Antibody Fv design against a bacterial DUF4258 domain-containing protein

This site on a bacterial DUF4258 domain-containing protein poses a problem of mixed chemistry. Its helices carry arginines, its strands mix glutamates with hydrophobic side chains, and its loops expose backbone groups. An antibody covering it has to compensate the charged and polar groups for the water they lose.

Target sequence: MKEIIYSSHLKFRIKMRNIPFLLPKQIYQNAKERYFDVATGNKVAIKRVLYNGGERDMMVAYEENTSEIILITIHPLKLLQKFNRIKTKRWKKL

Starting Fv: VH: EVQLVQSGAEVKKPGSSVKVSCKASGYTYSSNRYSWVRQAPGQGLEWMGVIYTDFGYPNYAQKFQGRVTITADESTSTAYMELSSLRSEDTAVYYCARVEYKGDPLRLYWGQGTLVTVSS VL: NFMLTQPHSVSESPGKTVTISCTRSSGDIDDEFVQWYQQRPGSAPTTVIYEDDFRQSGVPDRFSGSIDSSSNSASLTISGLKTEDEADYYCQSIDDSSYTHVFGGGTKLTVL

Predicted structure:
Amino acid sequence: MKEIIYSSHLKFRIKMRNIPFLLPKQIYQNAKERYFDVATGNKVAIKRVLYNGGERDMMVAYEENTSEIILITIHPLKLLQKFNRIKTKRWKKL
Amino acid sequence: EVQLVQSGAEVKKPGSSVKVSCKASGYTYSSNRYSWVRQAPGQGLEWMGVIYTDFGYPNYAQKFQGRVTITADESTSTAYMELSSLRSEDTAVYYCARVEYKGDPLRLYWGQGTLVTVSS
Amino acid sequence: NFMLTQPHSVSESPGKTVTISCTRSSGDIDDEFVQWYQQRPGSAPTTVIYEDDFRQSGVPDRFSGSIDSSSNSASLTISGLKTEDEADYYCQSIDDSSYTHVFGGGTKLTVL
């Protein structure tokens, strides 16, 4: 299994946004939806989770090399963002 | 530290093509993401396109569709931008840029720029 | 497709604070991360802010970024202005519909 590493930016972002420390890793590990984002060049893992008292789709952007998974950032998705990015083929299924 | 070193300045005639190179040196991570941006004299930055070598296809601004070709050679850590059918309005400094994630995520490194002058 | 509109120029005295706006013409500013670049005369651009409000390594903490959803804009704020801050500043985001990168028109900052 590849080692999962939080980028320094991700650590800072989850602290600033009061996101549980383990949530990005849990999203990456348990996501059933994964895409390549043509606009950023990142891979994206998406999972519906409890966030701020309600369920939301959350995305984790990550990069992968031969030995490591690097989690880069985390972001909640608006209701139509996932649909639109798939429809326009900005997100290509992995 | 990643450094991007671009090929030297060029003077071209209208209707010809130019190919600018961008070589990455220093520590490079697994991601090879190269963007090209140009700046005409006295003007702002204009995005031309990007290539992601891991996924293997470029994405171009509509303005340059059909005239620009962006490629990369992973074995030499070098990206290329070729612009064909040159006009005088293509006179600009051409920059390459690369994103590195492992050291400092979303850090965009810029090359020094390559002046391309198109004159008759 | 959308545009990012910046003021053409701004000026302020050393030691003061300046704010440079970046207004998105259609769709929501908070749909995509906003970056800010600095370009000194004769030099390549450098990144100062990424992901709306995070400073790039080595950038002084007097530089800050923010998003205002009500005005559909991003802002770069520079406090304690120094003469070396005199530069052109560009915002940048992603056009979700075309997956292309969009630059603002640029703002020339003069420190008088």
């Amino acid at each position: 299994m590849k080692e999962i590493i939080y980028s320094s930016h991700l650590k800072f972002r989850i602290k600033m946004r009061n996101i549980p420390f383990l949530l990005p890793k849990q999203i990456y590990q348990n996501a059933k939806e994964r895409y390549f984002d043509v606009a950023t060049g990142n891979k994206v893992a998406i999972k519906r989770v409890l966030y701020n008292g309600g369920e939301r789709d959350m995305m984790v952007a990550y990069e992968e090399n031969t030995s490591e998974i690097i989690l880069i950032t985390i972001h909640p998705l608006k209701l139509l963002q996932k649909f639109n990015r798939i429809k326009t083929k900005r997100w290509k299924k992995l | 530290e990643v450094q991007l070193v671009q090929s030297g300045a060029e003077v071209k005639k209208p209707g010809s093509s130019v190919k600018v190179s961008c070589k990455a040196s220093g520590y490079t991570y697994s991601s090879n993401r190269y963007s090209w941006v140009r700046q005409a004299p006295g003007q702002g930055l204009e995005w031309m396109g990007v290539i992601y070598t891991d996924f293997g296809y470029p994405n171009y601004a509509q303005k340059f569709q059909g005239r620009v070709t962006i490629t990369a050679d992973e074995s030499t850590s070098t990206a290329y931008m070729e612009l064909s059918s040159l006009r005088s309005e293509d006179t600009a400094v051409y920059y390459c840029a690369r994103v590195e994630y492992k050291g400092d995520p979303l850090r965009l490194y810029w090359g020094q720029g390559t002046l391309v002058t198109v004159s008759s | 497709n959308f545009m990012l509109t910046q003021p053409h120029s701004v000026s302020e005295s050393p030691g003061k604070t300046v704010t440079i706006s970046c207004t998105r013409s259609s769709g929501d500013i908070d749909d995509e991360f906003v970056q800010w670049y600095q370009q000194r005369p004769g030099s390549a651009p450098t990144t100062v802010i990424y992901e709306d409000d995070f400073r790039q390594s080595g950038v002084p903490d007097r530089f800050s970024g923010s998003i205002d959803s009500s005005s559909n804009s991003a802002s770069l704020t520079i406090s304690g202005l120094k003469t070396e801050d005199e530069a052109d500043y560009y915002c940048q985001s992603i056009d979700d519909s075309s997956y292309t990168h969009v630059f603002g028109g640029g703002t020339k900052l003069t420190v008088l």

All structures here are computed, and the outcomes reflect predicted interface quality rather than measured affinity. Numbering is sequential along each chain. Antibody residues are marked heavy or light, and unmarked residues belong to the target. The parent is the best design so far, initially the starting Fv.

Variant 1. Light F54->M with light S97->G scores far below the parent. The ring of light F54, in CDR-L2, lies against helical H9, F12 and R13, whereas light S97 in CDR-L3 only grazes T88. The variant has no reliable docked model, so its contacts cannot be read. Losing the flat aromatic face is a plausible cause, though glycine could also loosen CDR-L3.

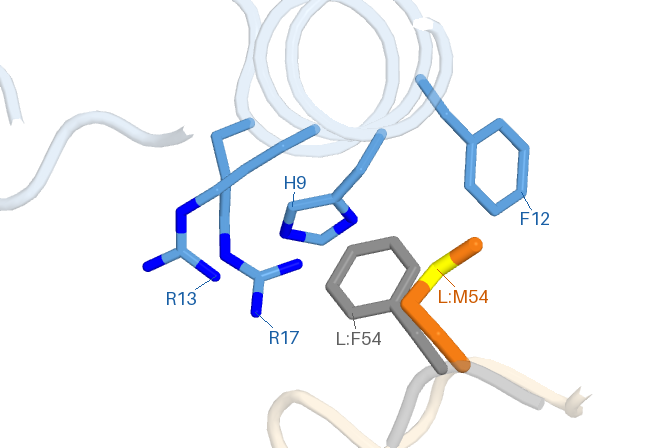
Light F54->M, overlaid on the parent's pose near H9, F12, R13 and R17, with the old side chain gray, the new one orange and target residues blue. Throughout, dashed lines are the polar contacts of just the one model drawn; the text goes by what most predictions agree on, which may be fewer bonds.

Variant 2. Heavy V99->R ranks far higher and becomes the parent. The valine, in CDR-H3, has no persistent contact with the target. Arginine reaches the strands, hydrogen bonding to N42 and forming a salt bridge with E63, while heavy L106 gains packing against H9. A long, positive side chain appears to suit this position near an acidic patch, and it may also help arrange the loop.

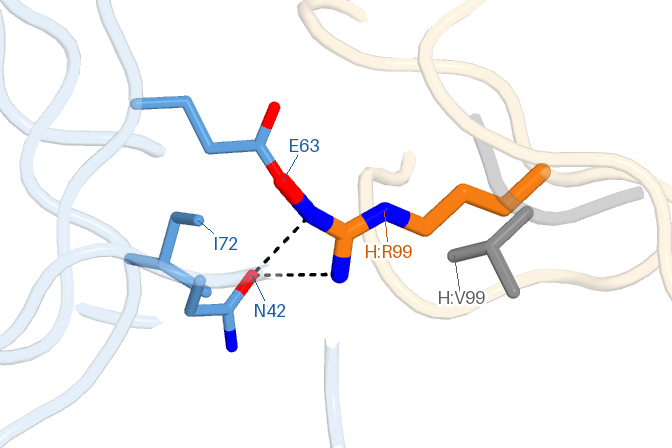
Heavy V99->R, shown with target N42, E63 and I72.

Variant 3. Light Y99->H scores above the parent and is carried forward. This CDR-L3 tyrosine lies across V38, A39, T88, K89 and R90 and hydrogen bonds to the T88 backbone. Histidine packs only against V38 and R90, but keeps that bond and adds one to the R90 backbone. Heavy Y29 also meets N65. The smaller, polar ring may match the exposed loop backbone well enough to outweigh the lost packing.

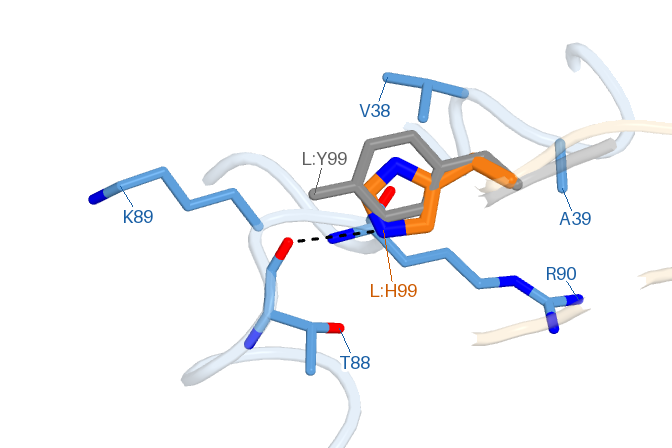
Light Y99->H among target V38, A39, T88, K89 and R90.

Variant 4. Combining light F33->G and light H99->G ranks lower. Light F33 in CDR-L1 rests on R13 and H75, and glycine holds neither. At light 99, the backbone hydrogen bonds give way to glancing contact with A39 and R90. Some contacts form elsewhere, but the losses extend to the salt bridge from light E51 to R13. Removing the rings probably leaves the interface poorly filled, though their separate costs are unknown.

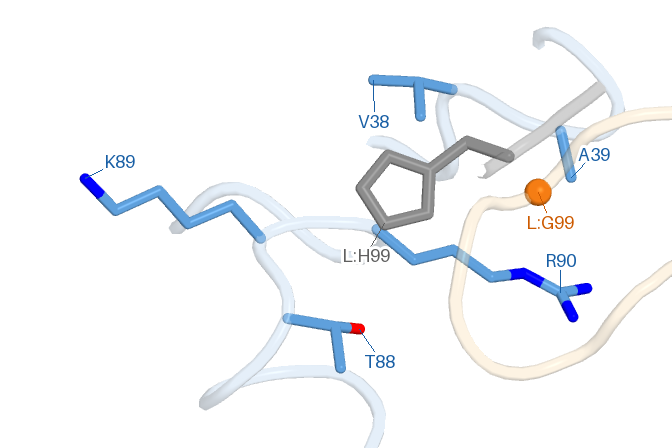
Light H99->G, with target V38, A39, T88, K89 and R90.

Variant 5. Heavy Y52->F together with light D96->S ranks higher, and both enter the parent. In CDR-H2, phenylalanine keeps the tyrosine's packing on F36, V38, T40 and G41 while giving up hydrogen bonds to the V38 and G41 backbone. In CDR-L3, serine replaces a salt bridge to R90 with a hydrogen bond. Either substitution might lower the cost of burying a polar group, and neither can be credited alone.

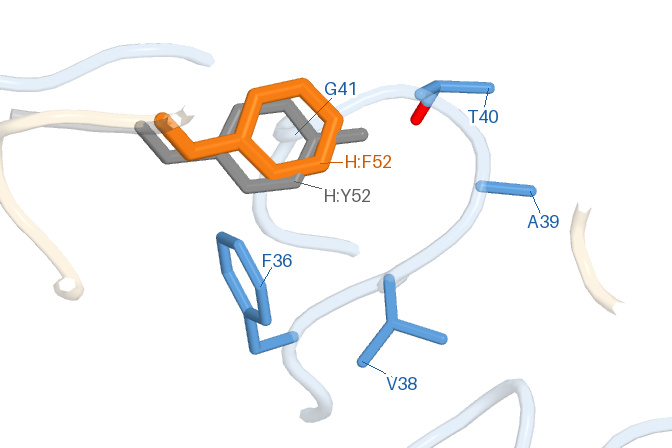
Heavy Y52->F beside target F36 and the stretch from V38 to G41.

Variant 6. With light E32->Q and light E51->H, the design scores far below the parent. Light E32 pairs with R85 and R90, whereas glutamine offers only a hydrogen bond to R90. Histidine at light 51 still contacts H9 and T73 but loses the salt bridge to R13. Light D31 also loses its pairing with K78. The likely lesson is that neutral hydrogen bonding cannot replace charge at one or both positions.

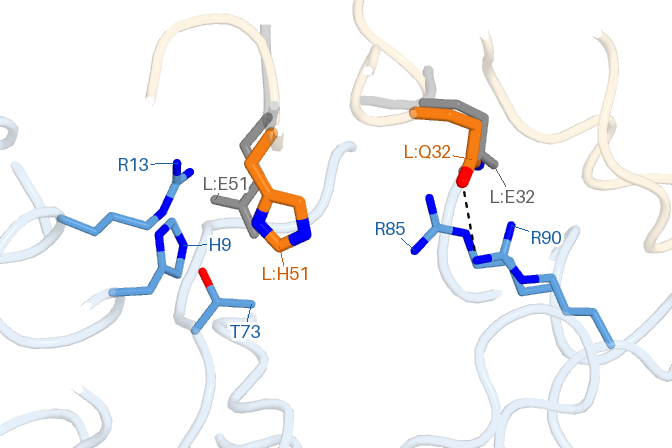
Light E51->H and light E32->Q, with target H9, R13, T73, R85 and R90.

Variant 7. Heavy F55->H ranks about level with the parent, which is retained. Both rings pack against F36 from CDR-H2, so this contact seems to tolerate a more polar ring. Added packing of heavy Y57 on V38 and heavy P105 on I72 brings no clear benefit.

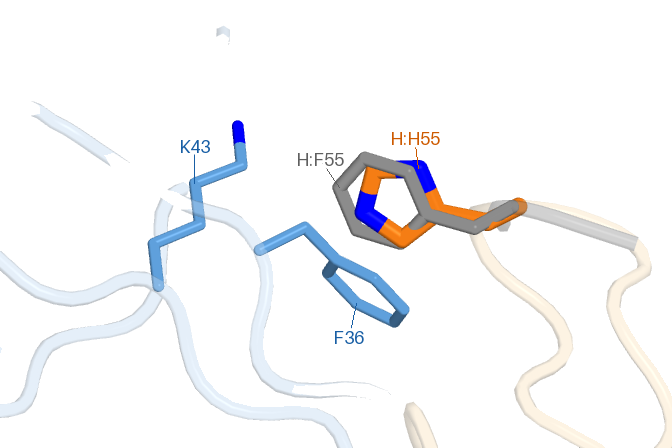
Heavy F55->H near target F36 and K43.

Variant 8. Pairing heavy F55->H with light E32->D again scores about the same, and neither is kept. Histidine stays on F36, and the shorter aspartate still reaches R85 and R90. Elsewhere, light D31 trades its K78 salt bridge for a hydrogen bond to N84, and heavy F52 leaves F36. Charge seems to matter more than exact length at light 32.

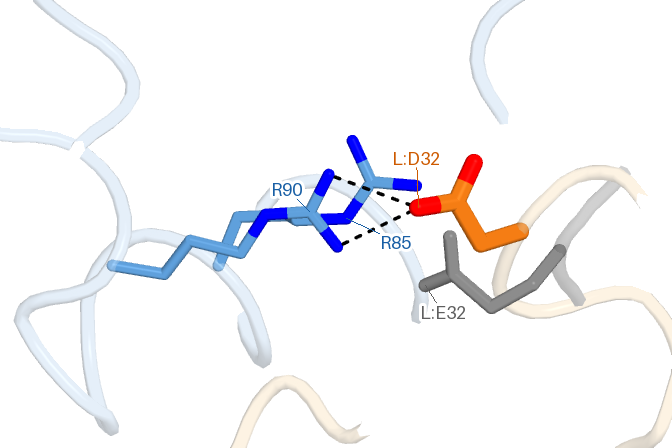
Light E32->D, with target R85 and R90.

Variant 9. Heavy Y101->F leaves the ranking essentially unchanged and is not adopted. Either CDR-H3 ring lies against E63, suggesting that the tyrosine hydroxyl contributes little.

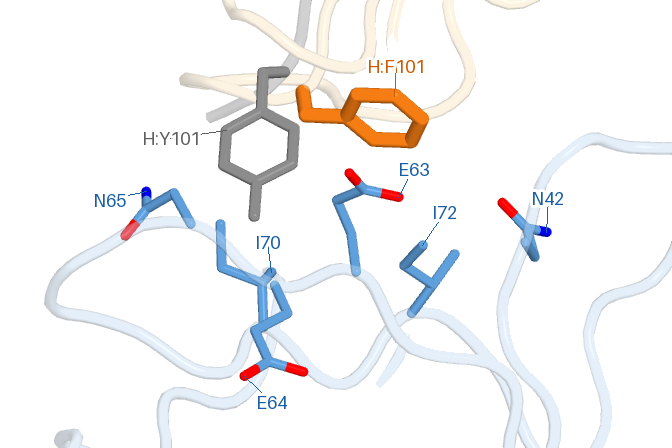
Heavy Y101->F amid target N42, E63, N65, I70 and I72.

Variant 10. Light S96->D plus light H99->G ranks far lower. The serine's hydrogen bond to R90 disappears, as do the histidine's packing and its bonds to the T88 and R90 backbone. Both replacements merely brush the target. Aspartate at light 96 forms a salt bridge in earlier designs, so its failure here suggests that the ring at light 99 helps position CDR-L3, although the pair does not isolate that effect.

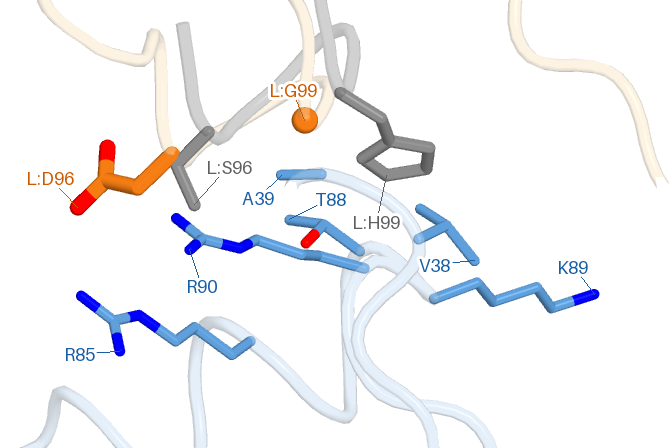
Light H99->G and light S96->D, with target V38, A39, R85, T88 and R90.

Variant 11. The design carrying heavy L106->P and light E32->R scores far below the parent. Heavy L106 normally covers H9 and I72, and light E32 pairs with R85 and R90. The variant cannot be placed on the target with confidence. Arginine facing other arginines would be expected to repel, but proline may also distort CDR-H3.

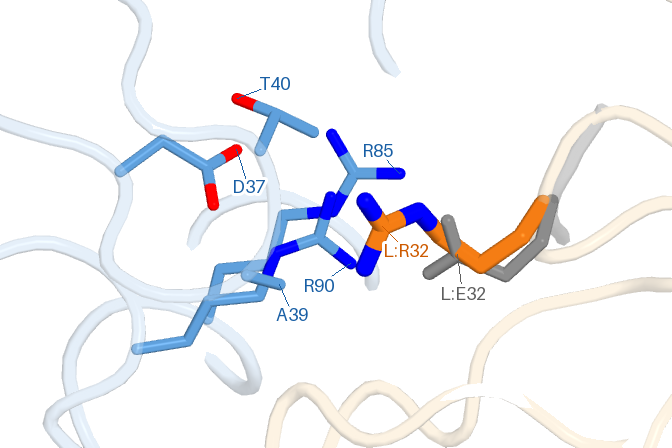
Light E32->R, overlaid on the parent's pose near target D37, A39, T40, R85 and R90.

Variant 12. On its own, light S96->Y ranks far lower. Tyrosine gives up the hydrogen bond to R90 and instead packs against and hydrogen bonds with N84 and T88. The heavy chain gains contacts too, so the contacts do not readily explain so large a drop. Perhaps the bulky ring disturbs how CDR-L3 sits against R90.

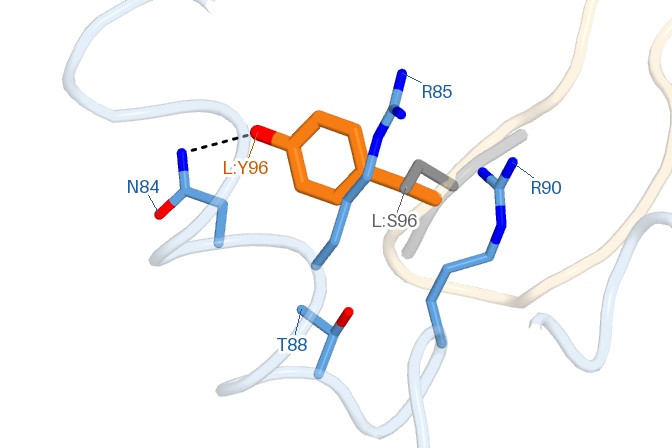
Light S96->Y, with target N84, R85, T88 and R90.

Variant 13. Heavy R99->K scores on a par with the parent, and arginine stays. In this parent the arginine only skims N42, and lysine makes no lasting contact. The salt bridge seen in variant 2 is therefore unlikely to be the whole reason for that gain. Positive charge near E63, or an effect on loop shape, would fit both residues.

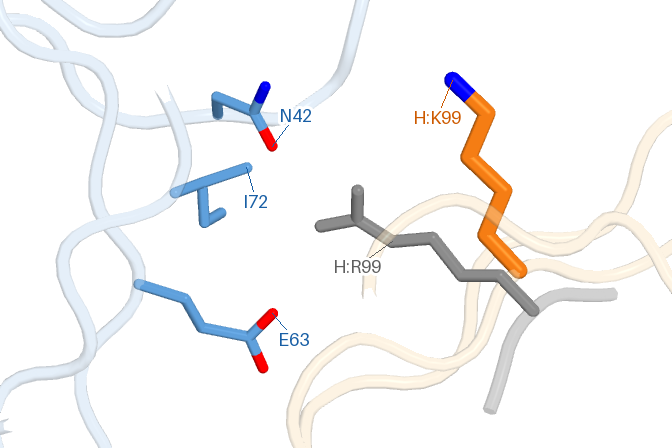
Heavy R99->K, shown with target N42, E63 and I72.

Variant 14. Heavy Y57->R with heavy L106->N ranks about the same and is not carried forward. Heavy Y57 has no stable contact in the parent, and arginine puts a like charge near K92. Asparagine gives up the leucine's packing on H9 and I72. Both changes look unfavorable, so the contacts do not account for the tie, but the leucine's packing appears dispensable here.

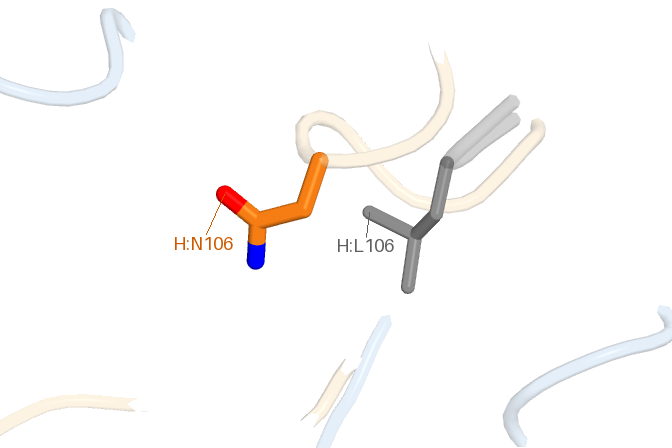
Heavy L106->N, with the parent overlaid on the variant's pose and no target residue near enough to draw.

Variant 15. Light D53->Y combined with light S96->D scores below the parent. Tyrosine in CDR-L2 exchanges a salt bridge to R17 for packing on F12, while aspartate at light 96 pairs with R85 and R90. Across the interface, heavy K102 loses E68 and heavy L106 leaves H9 and I72. The new contacts apparently fail to repay these losses, though the blame cannot be divided between the substitutions.

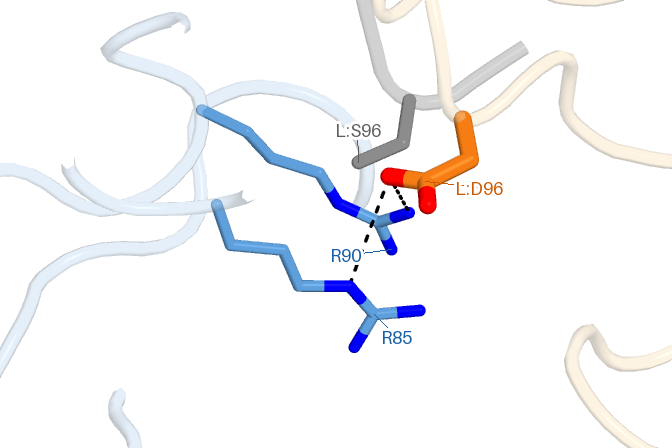
Light S96->D beside target R85 and R90.

Variant 16. Heavy F55->Y ranks alongside the parent, so phenylalanine remains. Tyrosine keeps the F36 contact and extends to V38. With histidine also tolerated, this position seems fairly indifferent to which of these rings it carries.

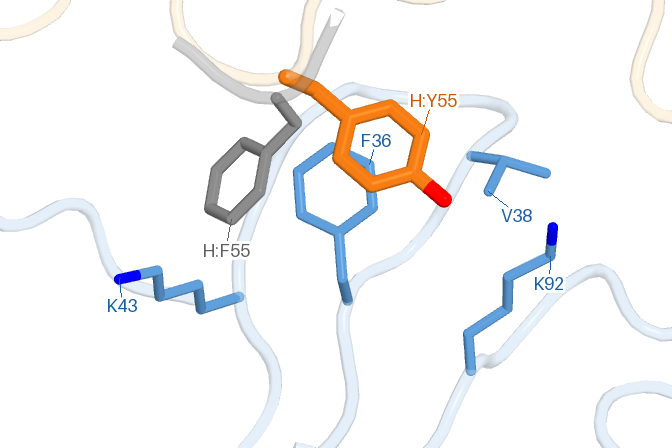
Heavy F55->Y, with target F36, V38, K43 and K92.

Variant 17. Light I94->D scores far below the parent. The CDR-L3 isoleucine packs against A39 and R90, and the aspartate variant yields no trustworthy pose. An acid might seem a natural partner for R90, but here it probably removes nonpolar packing and buries a charge that cannot be satisfied.

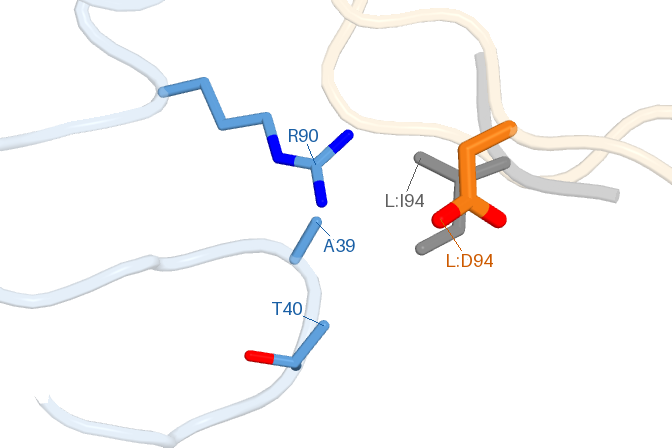
Light I94->D near target A39, T40 and R90.

The best design is variant 5, which carries heavy Y52->F, heavy V99->R, light D96->S and light Y99->H. It ranks far higher than the starting Fv, and its interface is predicted with confidence.

Final Fv: VH: EVQLVQSGAEVKKPGSSVKVSCKASGYTYSSNRYSWVRQAPGQGLEWMGVIFTDFGYPNYAQKFQGRVTITADESTSTAYMELSSLRSEDTAVYYCARREYKGDPLRLYWGQGTLVTVSS VL: NFMLTQPHSVSESPGKTVTISCTRSSGDIDDEFVQWYQQRPGSAPTTVIYEDDFRQSGVPDRFSGSIDSSSNSASLTISGLKTEDEADYYCQSIDSSSHTHVFGGGTKLTVL

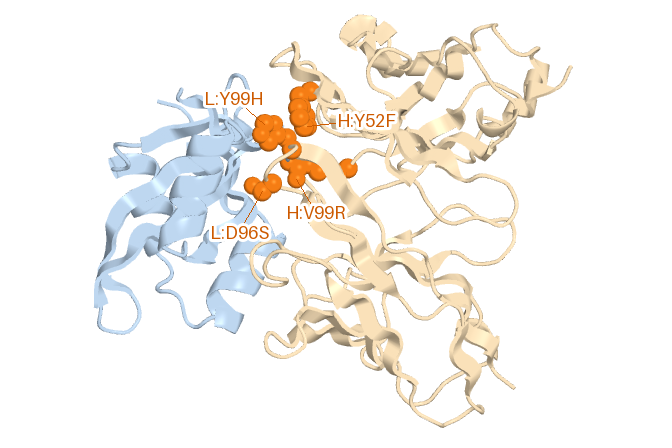
The final complex, with the target pale blue, the Fv pale orange and side chains that differ from the start as orange spheres.

The predictions favor an acidic light chain opposite the target's basic residues: light D30 and D31 at K78, light E51 at R13, light D53 at R17, and either acid at light 32 for R85 and R90. The heavy chain supplies the opposite charge, with heavy R33 at E63, heavy K102 at E68, and arginine or lysine at heavy 99.

Between the charges, the favored design places rings at light 33 against R13 and H75, at light 54 along the H9 helix, and at heavy 52 over F36 to G41. Around R90, the predictions prefer nonpolar isoleucine at light 94, a small side chain at light 96, and histidine at light 99 to engage the backbone. Heavy 55 and 101 tolerate the ring exchanges tried. They argue against bulk at light 96 and an acid at light 94 and, on the evidence of paired substitutions, against stripping the light chain's contact rings or neutralizing or reversing its charges at 32, 51 and 53.